# Side-chain swaps in a nanobody against a YdhG-like protein

The target is a YdhG-like domain-containing protein from Gammaproteobacteria.

Target sequence: MKSEIEAKFATYPAEAQRQLEAVRRLIFLVAEENHLGNVEETLKWGEASYLVKGGTTIRMDWKAKDPNAIKVCFHCQTRLIETFREIYQDEFEYEGKRAIVIPLDATLKEDPLGHCLQMALTYHSLKHRPLLGA

Starting nanobody, numbered sequentially rather than by an antibody scheme: QVQLQESGGGLVQPGGSLRLSCAASGFTIEYATLYWVRQAPEKGLEWVSTITAKGGFRYYKDSVKGRFTVSRDNAKNTLYLQMNSLKPEDAAQYYCAAIDFADGEMSSYRGQGTQVTVSS

Predicted starting complex, target first:
């Protein structure tokens, strides 16, 4: 158990904690499924952050000012959000070029989300490919 | 020398089925993420389906979900795409592709393609 990250999630409302832990589990499963190597899990500016060699950072958090959703965030200079919009269209809610917005009461769409997480974890290795090597 | 070789394309009526194969040589697919893309005449490449290296996750473009099934057979070093209930919009050149992450090094490969034609 990663005590620092999971301890922080435990300070949030239960629904937010459950969604964040579900996304966390999916990040690790996708990395394992594709032999991507060690997932570096850290806190950056108070947000859970995830990175593997060859990818870009995935950040996620819940904020009291937006209490009904969590956000899974990507660097705004990547082509990730625009690629997700092209592939998955309105299956997700998006915030600009930076985030997938997941309502706390939504059933997590594990297959589409896992695919998006895979694309982030491989981003720099595949950024020159059409659709980021979907 | 690494090679991906697609086969199994052809002419089929709407509603019919085809099974595409992609045989890999020069590397083992065991540690590779594998995927299918397609290209219709005068159109860009379109992602179709992806299967993870361990095979635990399979992803599909929405328009083929429920009709196409991606699979892998590591013993035969081969990727497959079972295409059922084919529609005219599925007609395209189909390419298999691999991303091999062995030892943290990325290598990517794409085959020459196989043609799928759907005509009524």
């Amino acid at each position: 158990m990663k005590s620092e990250i999971e301890a922080k999630f435990a300070t949030y409302p239960a629904e937010a904690q459950r969604q964040l832990e579900a996304v966390r589990r999916l990040i690790f499963l996708v990395a394992e499924e594709n032999h991507l190597g060690n997932v570096e899990e850290t806190l950056k500016w108070g947000e859970a952050s995830y990175l593997v060699k060859g990818g870009t950072t995935i950040r996620m958090d819940w904020k009291a000012k937006d209490p009904n959703a969590i956000k899974v965030c990507f660097h705004c200079q990547t082509r990730l959000i625009e690629t997700f919009r092209e592939i998955y269209q309105d299956e997700f809610e998006y915030e600009g070029k930076r985030a997938i917005v997941i309502p706390l009461d939504a059933t997590l769409k594990e297959d589409p989300l896992g695919h998006c997480l895979q694309m982030a974890l491989t981003y720099h290795s595949l950024k020159h490919r059409p659709l980021l090597g979907a | 020398q690494v090679q991906l070789q697609e086969s199994g394309g052809g002419l089929v009526q709407p509603g019919g089925s085809l099974r595409l194969s992609c045989a890999a040589s020069g590397f083992t697919i065991e540690y590779a993420t594998l995927y299918w893309v397609r290209q219709a005449p005068e159109k860009g490449l379109e992602w179709v389906s992806t299967i993870t290296a361990k095979g635990g996750f399979r992803y599909y473009k929405d328009s083929v979900k429920g009709r196409f099934t991606v699979s892998r057979d590591n013993a035969k070093n081969t990727l497959y795409l079972q295409m059922n209930s084919l529609k005219p919009e599925d007609a395209a050149q189909y390419y298999c592709a691999a991303i091999d992450f062995a030892d943290g090094e990325m290598s990517s490969y794409r085959g020459q393609g196989t043609q799928v034609t759907v005509s009524s």

None of these binders was made or tested; all structures and binding effects are predictions.

## Met106Arg

The binder's Met106, in CDR3, rests against target Ser125. Imagine a mutant differing from the start only by Met106Arg. How would its affinity compare?

Prediction: Higher affinity. Arg106 hydrogen-bonds to the backbone of target Lys53. Elsewhere, binder Tyr35 meets target Ala134, binder Phe57 reaches target Leu26, and binder Lys65 forms a salt bridge with target Glu91. Arginine may help by combining a long reach with a hydrogen-bonding tip. This mutant becomes the working design.

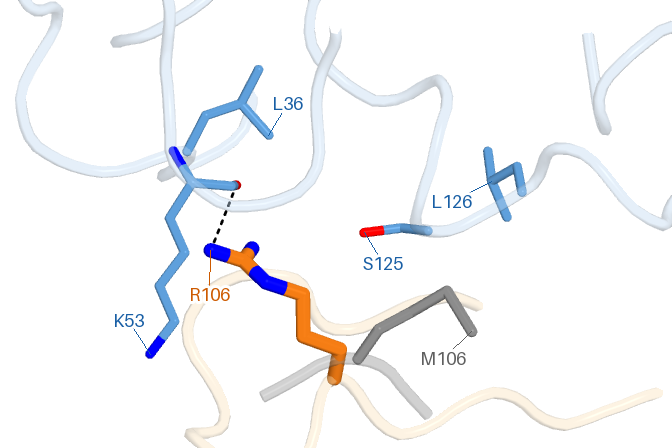
Met106Arg, with the old side chain gray, the new one orange, and target Leu36, Lys53, Ser125 and Leu126 blue. Only one of the repeated predictions is pictured each time, with dashes for its possible hydrogen bonds; the text follows the consensus of the predictions, so the two can differ.

## Glu30Ser

Glu30, in CDR1, only grazes target His35. True or false: the Glu30Ser mutant and the working design bind about equally?

Prediction: False; the mutant binds better. Ser30 makes similarly faint contact, and binder Tyr35 loses target Gly133. The benefit may come from removing a negative charge near the target's acidic Glu32 and Glu33. The swap is kept.

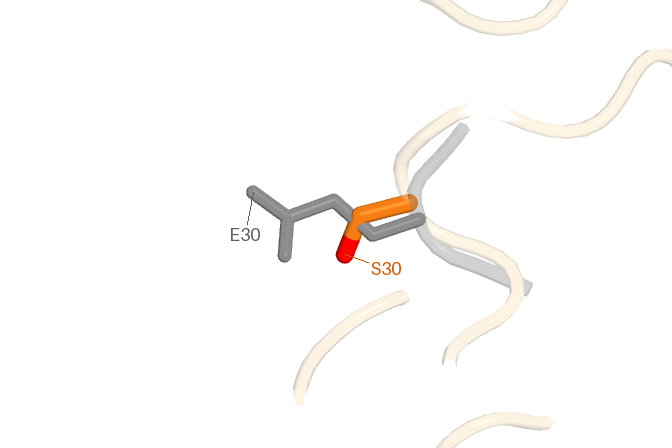
Glu30Ser, with no target residue close enough to draw.

## Ile29Phe

Ile29, in CDR1, has no lasting contact with the target. Suppose Ile29Phe is introduced. What happens to binding?

Prediction: It likely improves. Phe29 makes no lasting contact either, so the interface does not explain the gain. The ring may support the loop from within. The working design now carries Ile29Phe/Glu30Ser/Met106Arg.

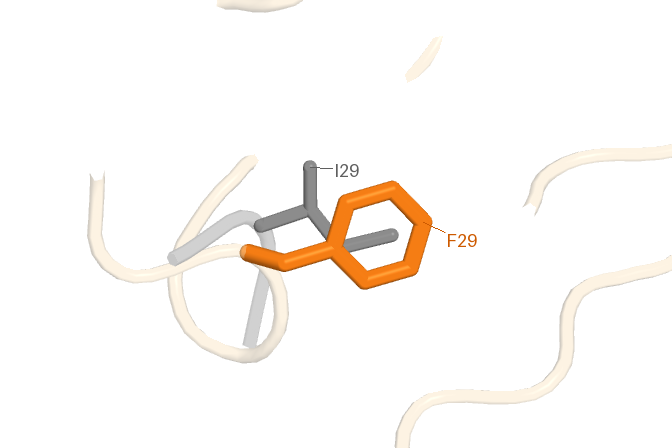
Ile29Phe, with no target residue in drawing range.

## Thr50Trp

Thr50, in CDR2, hydrogen-bonds to the backbone of target Ala134. Is there any binding benefit from Thr50Trp?

Prediction: None; it is a major liability. Trp50 lies against target His115 and Gln118, but the hydrogen bond is gone, and binder Phe101 loses target Ser125. This spot probably suits a small polar group better than a bulky ring. Thr50 stays.

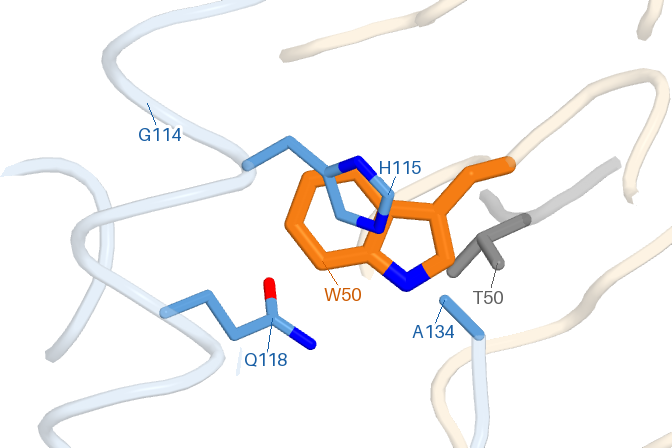
Thr50Trp beside target Gly114, His115, Gln118 and Ala134.

## Tyr59Ile

Tyr59, in CDR2, lies along a target helix at Asp111, Gly114 and His115. Which way does binding move with Tyr59Ile?

Prediction: Sharply downward. Ile59 keeps only His115. Binder Tyr35 shifts from target Ala134 to Gly133, while binder Gly55 and Phe101 lose target Glu33 and Ser125, respectively. A shorter, branched side chain probably cannot cover the helix as a flat ring does. The swap is dropped.

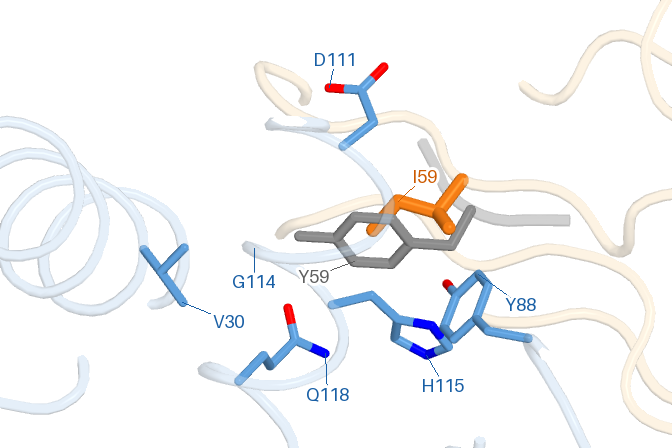
Tyr59Ile with target Val30, Tyr88, Asp111, Gly114, His115 and Gln118.

## Arg58Tyr

Arg58, in CDR2, just brushes target Asp111. Imagine the working design with only Arg58Tyr changed. How would its affinity compare?

Prediction: Much lower affinity. Tyr58 has no consistent target contact. Binder Gly55 loses its hydrogen bond to target Glu33, and binder Phe101 loses target Ser125 and Leu126. Arginine's attraction to Asp111 may matter more than the faint contact suggests, since charges act at a distance. Arg58 stays.

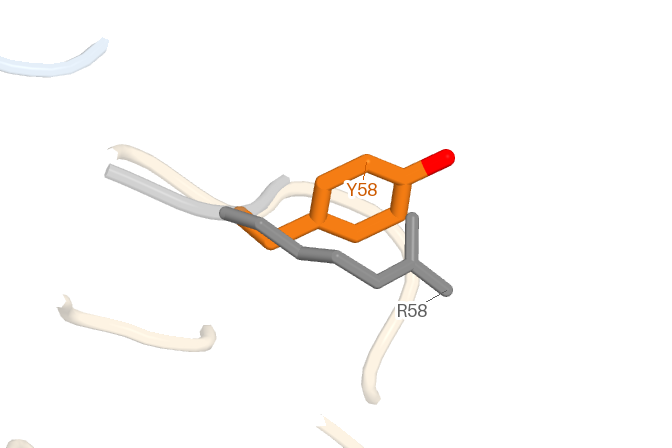
Arg58Tyr, with no target residue near enough to show.

## Ser30Ile

Ser30, in CDR1, lightly touches target His35. True or false: the Ser30Ile mutant binds about as well as the working design?

Prediction: True, about equally. The backbone of Ile30 hydrogen-bonds to His35, while binder Phe101 loses target Ser125. Similar results from unlike neutral side chains fit the idea that glutamate's charge is the drawback here. The working design keeps serine.

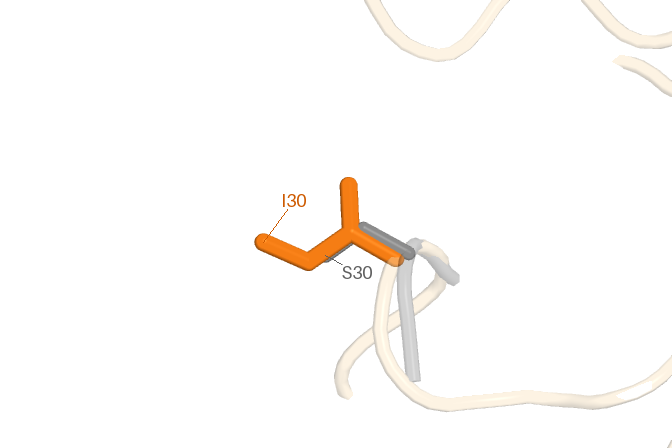
Ser30Ile, with no target residue close enough to draw.

## Tyr31Asp

Tyr31, in CDR1, leans on target His35. Suppose Tyr31Asp is introduced. What happens to binding?

Prediction: It probably weakens. The binder adopts a different pose, in which Asp31 has no stable target partner. Losing the ring against His35 is a likely cause, and the added negative charge may contribute. Tyr31 stays.

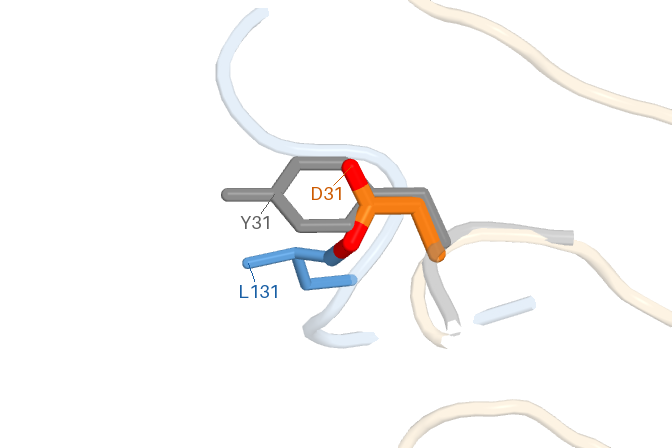
Tyr31Asp near target Leu131, with the old binder laid onto the new pose.

## Thr52Tyr

Thr52, in CDR2, sits against target Glu33 and Asn34 and hydrogen-bonds to Glu33. Does Thr52Tyr bring any binding benefit?

Prediction: None; it is a liability. The binder docks differently, with Tyr52 touching target His115, Gln118 and Leu126 and hydrogen-bonding to target Thr122. Tyrosine is probably too large for threonine's close fit, and the new contacts apparently do not compensate. The swap is dropped.

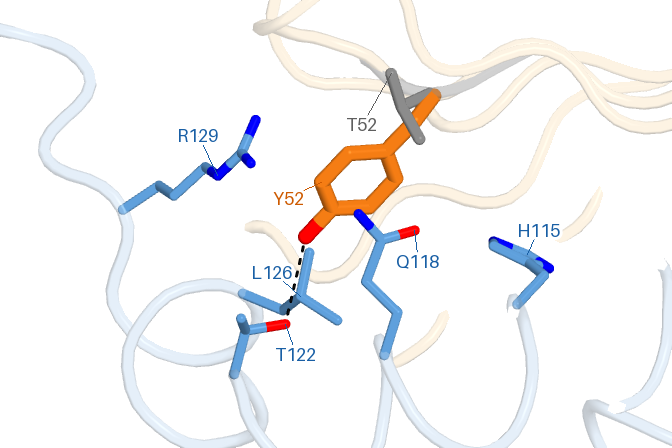
Thr52Tyr with target His115, Gln118, Thr122, Leu126 and Arg129, the old binder overlaid on the new pose.

## Gly55Pro

The backbone of Gly55, in CDR2, hydrogen-bonds to target Glu33. In which direction does Gly55Pro move binding?

Prediction: Downward. The pose changes, and Pro55 merely skims target Asn34. Proline lacks a backbone NH and restricts backbone angles, so it probably disturbs the turn that holds Glu33. Gly55 stays.

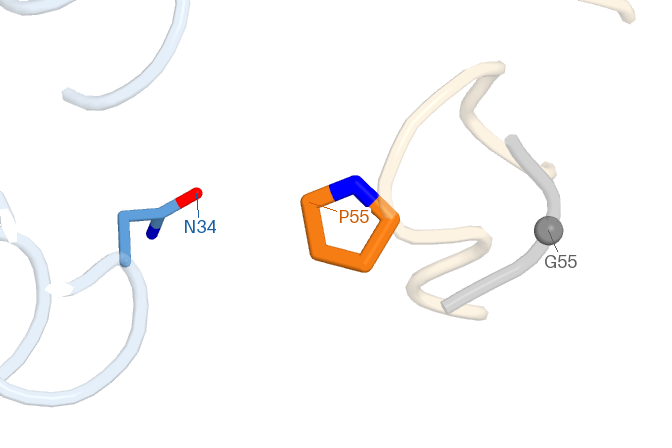
Gly55Pro near target Asn34, with the old binder laid onto the new pose.

## Tyr35Gln

Tyr35, in CDR1, contacts target Ala134. Picture a mutant differing from the working design only by Tyr35Gln. How would its affinity compare?

Prediction: Far lower affinity. The mutant cannot be placed reliably on the target, so its contacts are unknown. The ring may provide a packing surface that flexible, polar glutamine cannot, though this is tentative. Tyr35 stays.

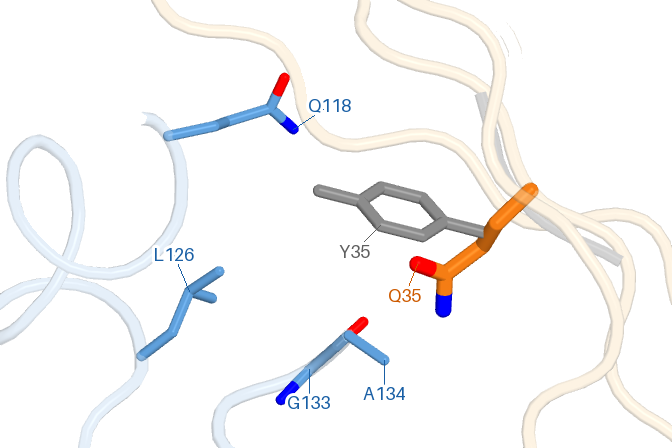
Tyr35Gln laid onto the earlier design's pose, with target Gln118, Leu126, Gly133 and Ala134.

## Phe101Ser

Phe101, in CDR3, nestles among target Leu36, Thr122, Ser125 and Leu126. True or false: Phe101Ser leaves binding about the same?

Prediction: False; the mutant binds worse. Ser101 touches target His35 and hydrogen-bonds to the backbone of target Asn34. Binder Thr33 and Tyr35 gain packing against target Asn34 and Gly133, respectively. Binder Arg106 hydrogen-bonds to the backbone of target Leu36, while binder Gly55 loses target Glu33. The gains seemingly cannot replace a ring covering the leucines. Phe101 stays.

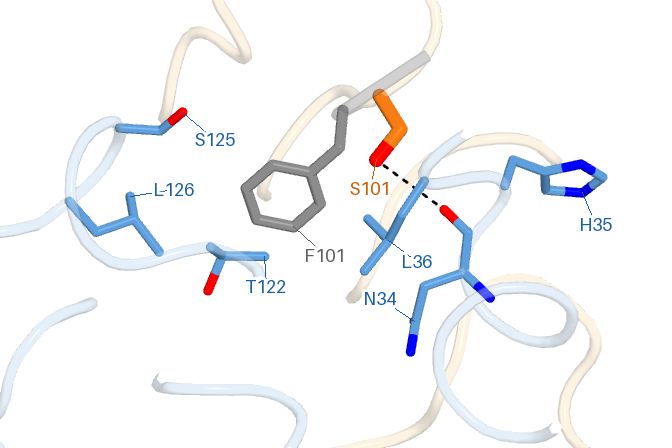
Phe101Ser with target Asn34, His35, Leu36, Thr122, Ser125 and Leu126.

## Arg106Met

In the working design, Arg106 of CDR3 now rests on target Ser125. Suppose Arg106Met is introduced. What happens to binding?

Prediction: It probably weakens. Met106 touches both Ser125 and Leu126 on the target, so packing does not explain the drop. Arginine is preferred even without its earlier bond to target Lys53, which suggests that charge or polarity matters. Arg106 stays.

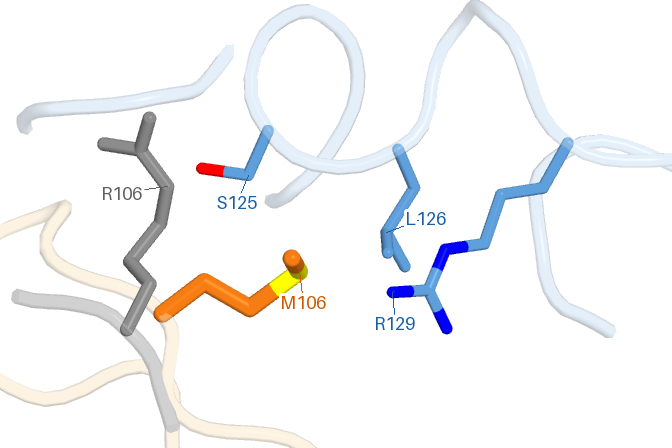
Arg106Met beside target Ser125, Leu126 and Arg129.

## Tyr31Ile

The ring of Tyr31, in CDR1, meets target His35. Does binding gain anything from Tyr31Ile?

Prediction: No; binding suffers. The binder sits differently, and Ile31 finds no lasting target contact. Since neither aspartate nor hydrophobic isoleucine replaces tyrosine, the ring's shape and reach probably matter. The swap is dropped.

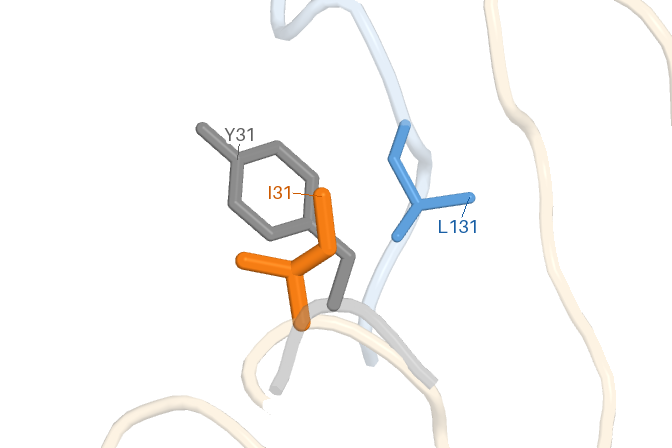
Tyr31Ile near target Leu131, with the old binder overlaid on the new pose.

## Ala53Leu

Ala53, in CDR2, tucks against target Asn34, and its backbone hydrogen-bonds to that residue and to the backbone of target Glu33. Which way does binding move with Ala53Leu?

Prediction: Downward. In an altered pose, Leu53 lies against target Arg129. The larger side chain probably prevents the close approach those hydrogen bonds require. Ala53 stays.

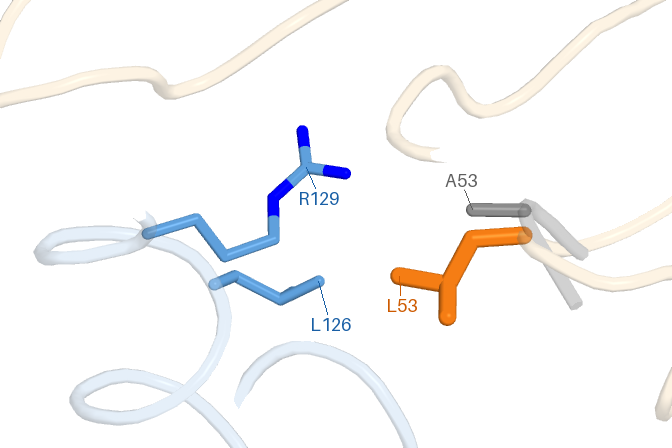
Ala53Leu with target Leu126 and Arg129, the old binder laid onto the new pose.

## Lys54Gly

Lys54, in CDR2, lies against target Glu32 and Glu33, with a salt bridge to the former and a backbone-to-backbone hydrogen bond to the latter. Imagine changing only Lys54Gly. How would affinity compare?

Prediction: Lower than the working design's. The pose shifts, leaving Gly54 without a persistent target contact. Glycine removes the charge pairing and may also loosen the loop. Lys54 stays.

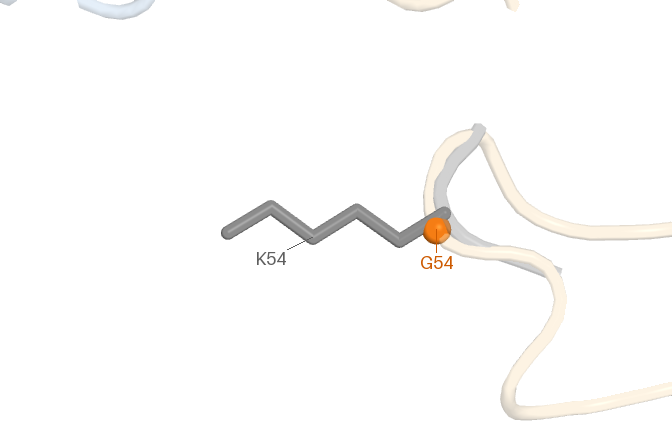
Lys54Gly with the old binder laid onto the new pose and no target residue close enough to draw.

## Ile29Phe/Glu30Ser/Met106Arg

The best design overall carries Ile29Phe/Glu30Ser/Met106Arg. It is predicted to bind far better than the start, and its interface is modelled with confidence.

Final sequence: QVQLQESGGGLVQPGGSLRLSCAASGFTFSYATLYWVRQAPEKGLEWVSTITAKGGFRYYKDSVKGRFTVSRDNAKNTLYLQMNSLKPEDAAQYYCAAIDFADGERSSYRGQGTQVTVSS

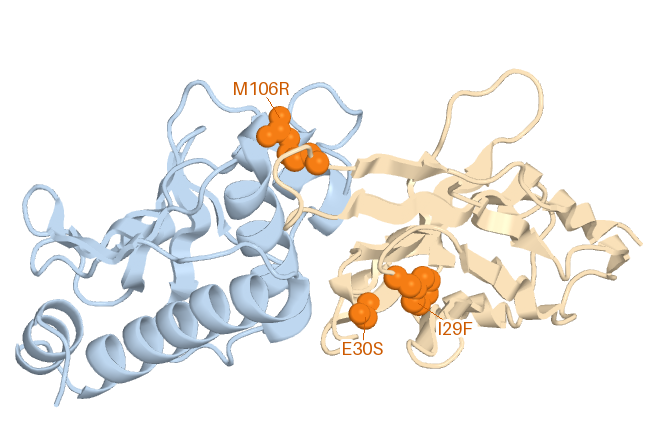
The final complex, with the target pale blue, the binder pale orange and the Ile29Phe/Glu30Ser/Met106Arg side chains as orange spheres.

## What this target wants from a binder

The predictions favor a CDR2 fitted closely to the helix end at target Glu32, Glu33 and Asn34. That means small side chains at binder positions 52 and 53, lysine at 54 and glycine at 55. Nearby, binder Thr50 offers a compact hydrogen-bonding partner for target Ala134.

They also favor the binder's aromatic rings: Tyr31 on target His35, Tyr35 on target Ala134, Tyr59 along the helix around target His115, and Phe101 over target Leu36 and Leu126. Binder Trp47 and Phe57 also pack against the target, but no swap probes them.

At the binder's margins, the predictions prefer phenylalanine at 29, a neutral residue at 30, and arginine at 58 and 106. They argue against bulk at 50, 52 or 53, glycine at 54, proline at 55, acidic residues at 30 or 31, and trading the interface rings for smaller side chains.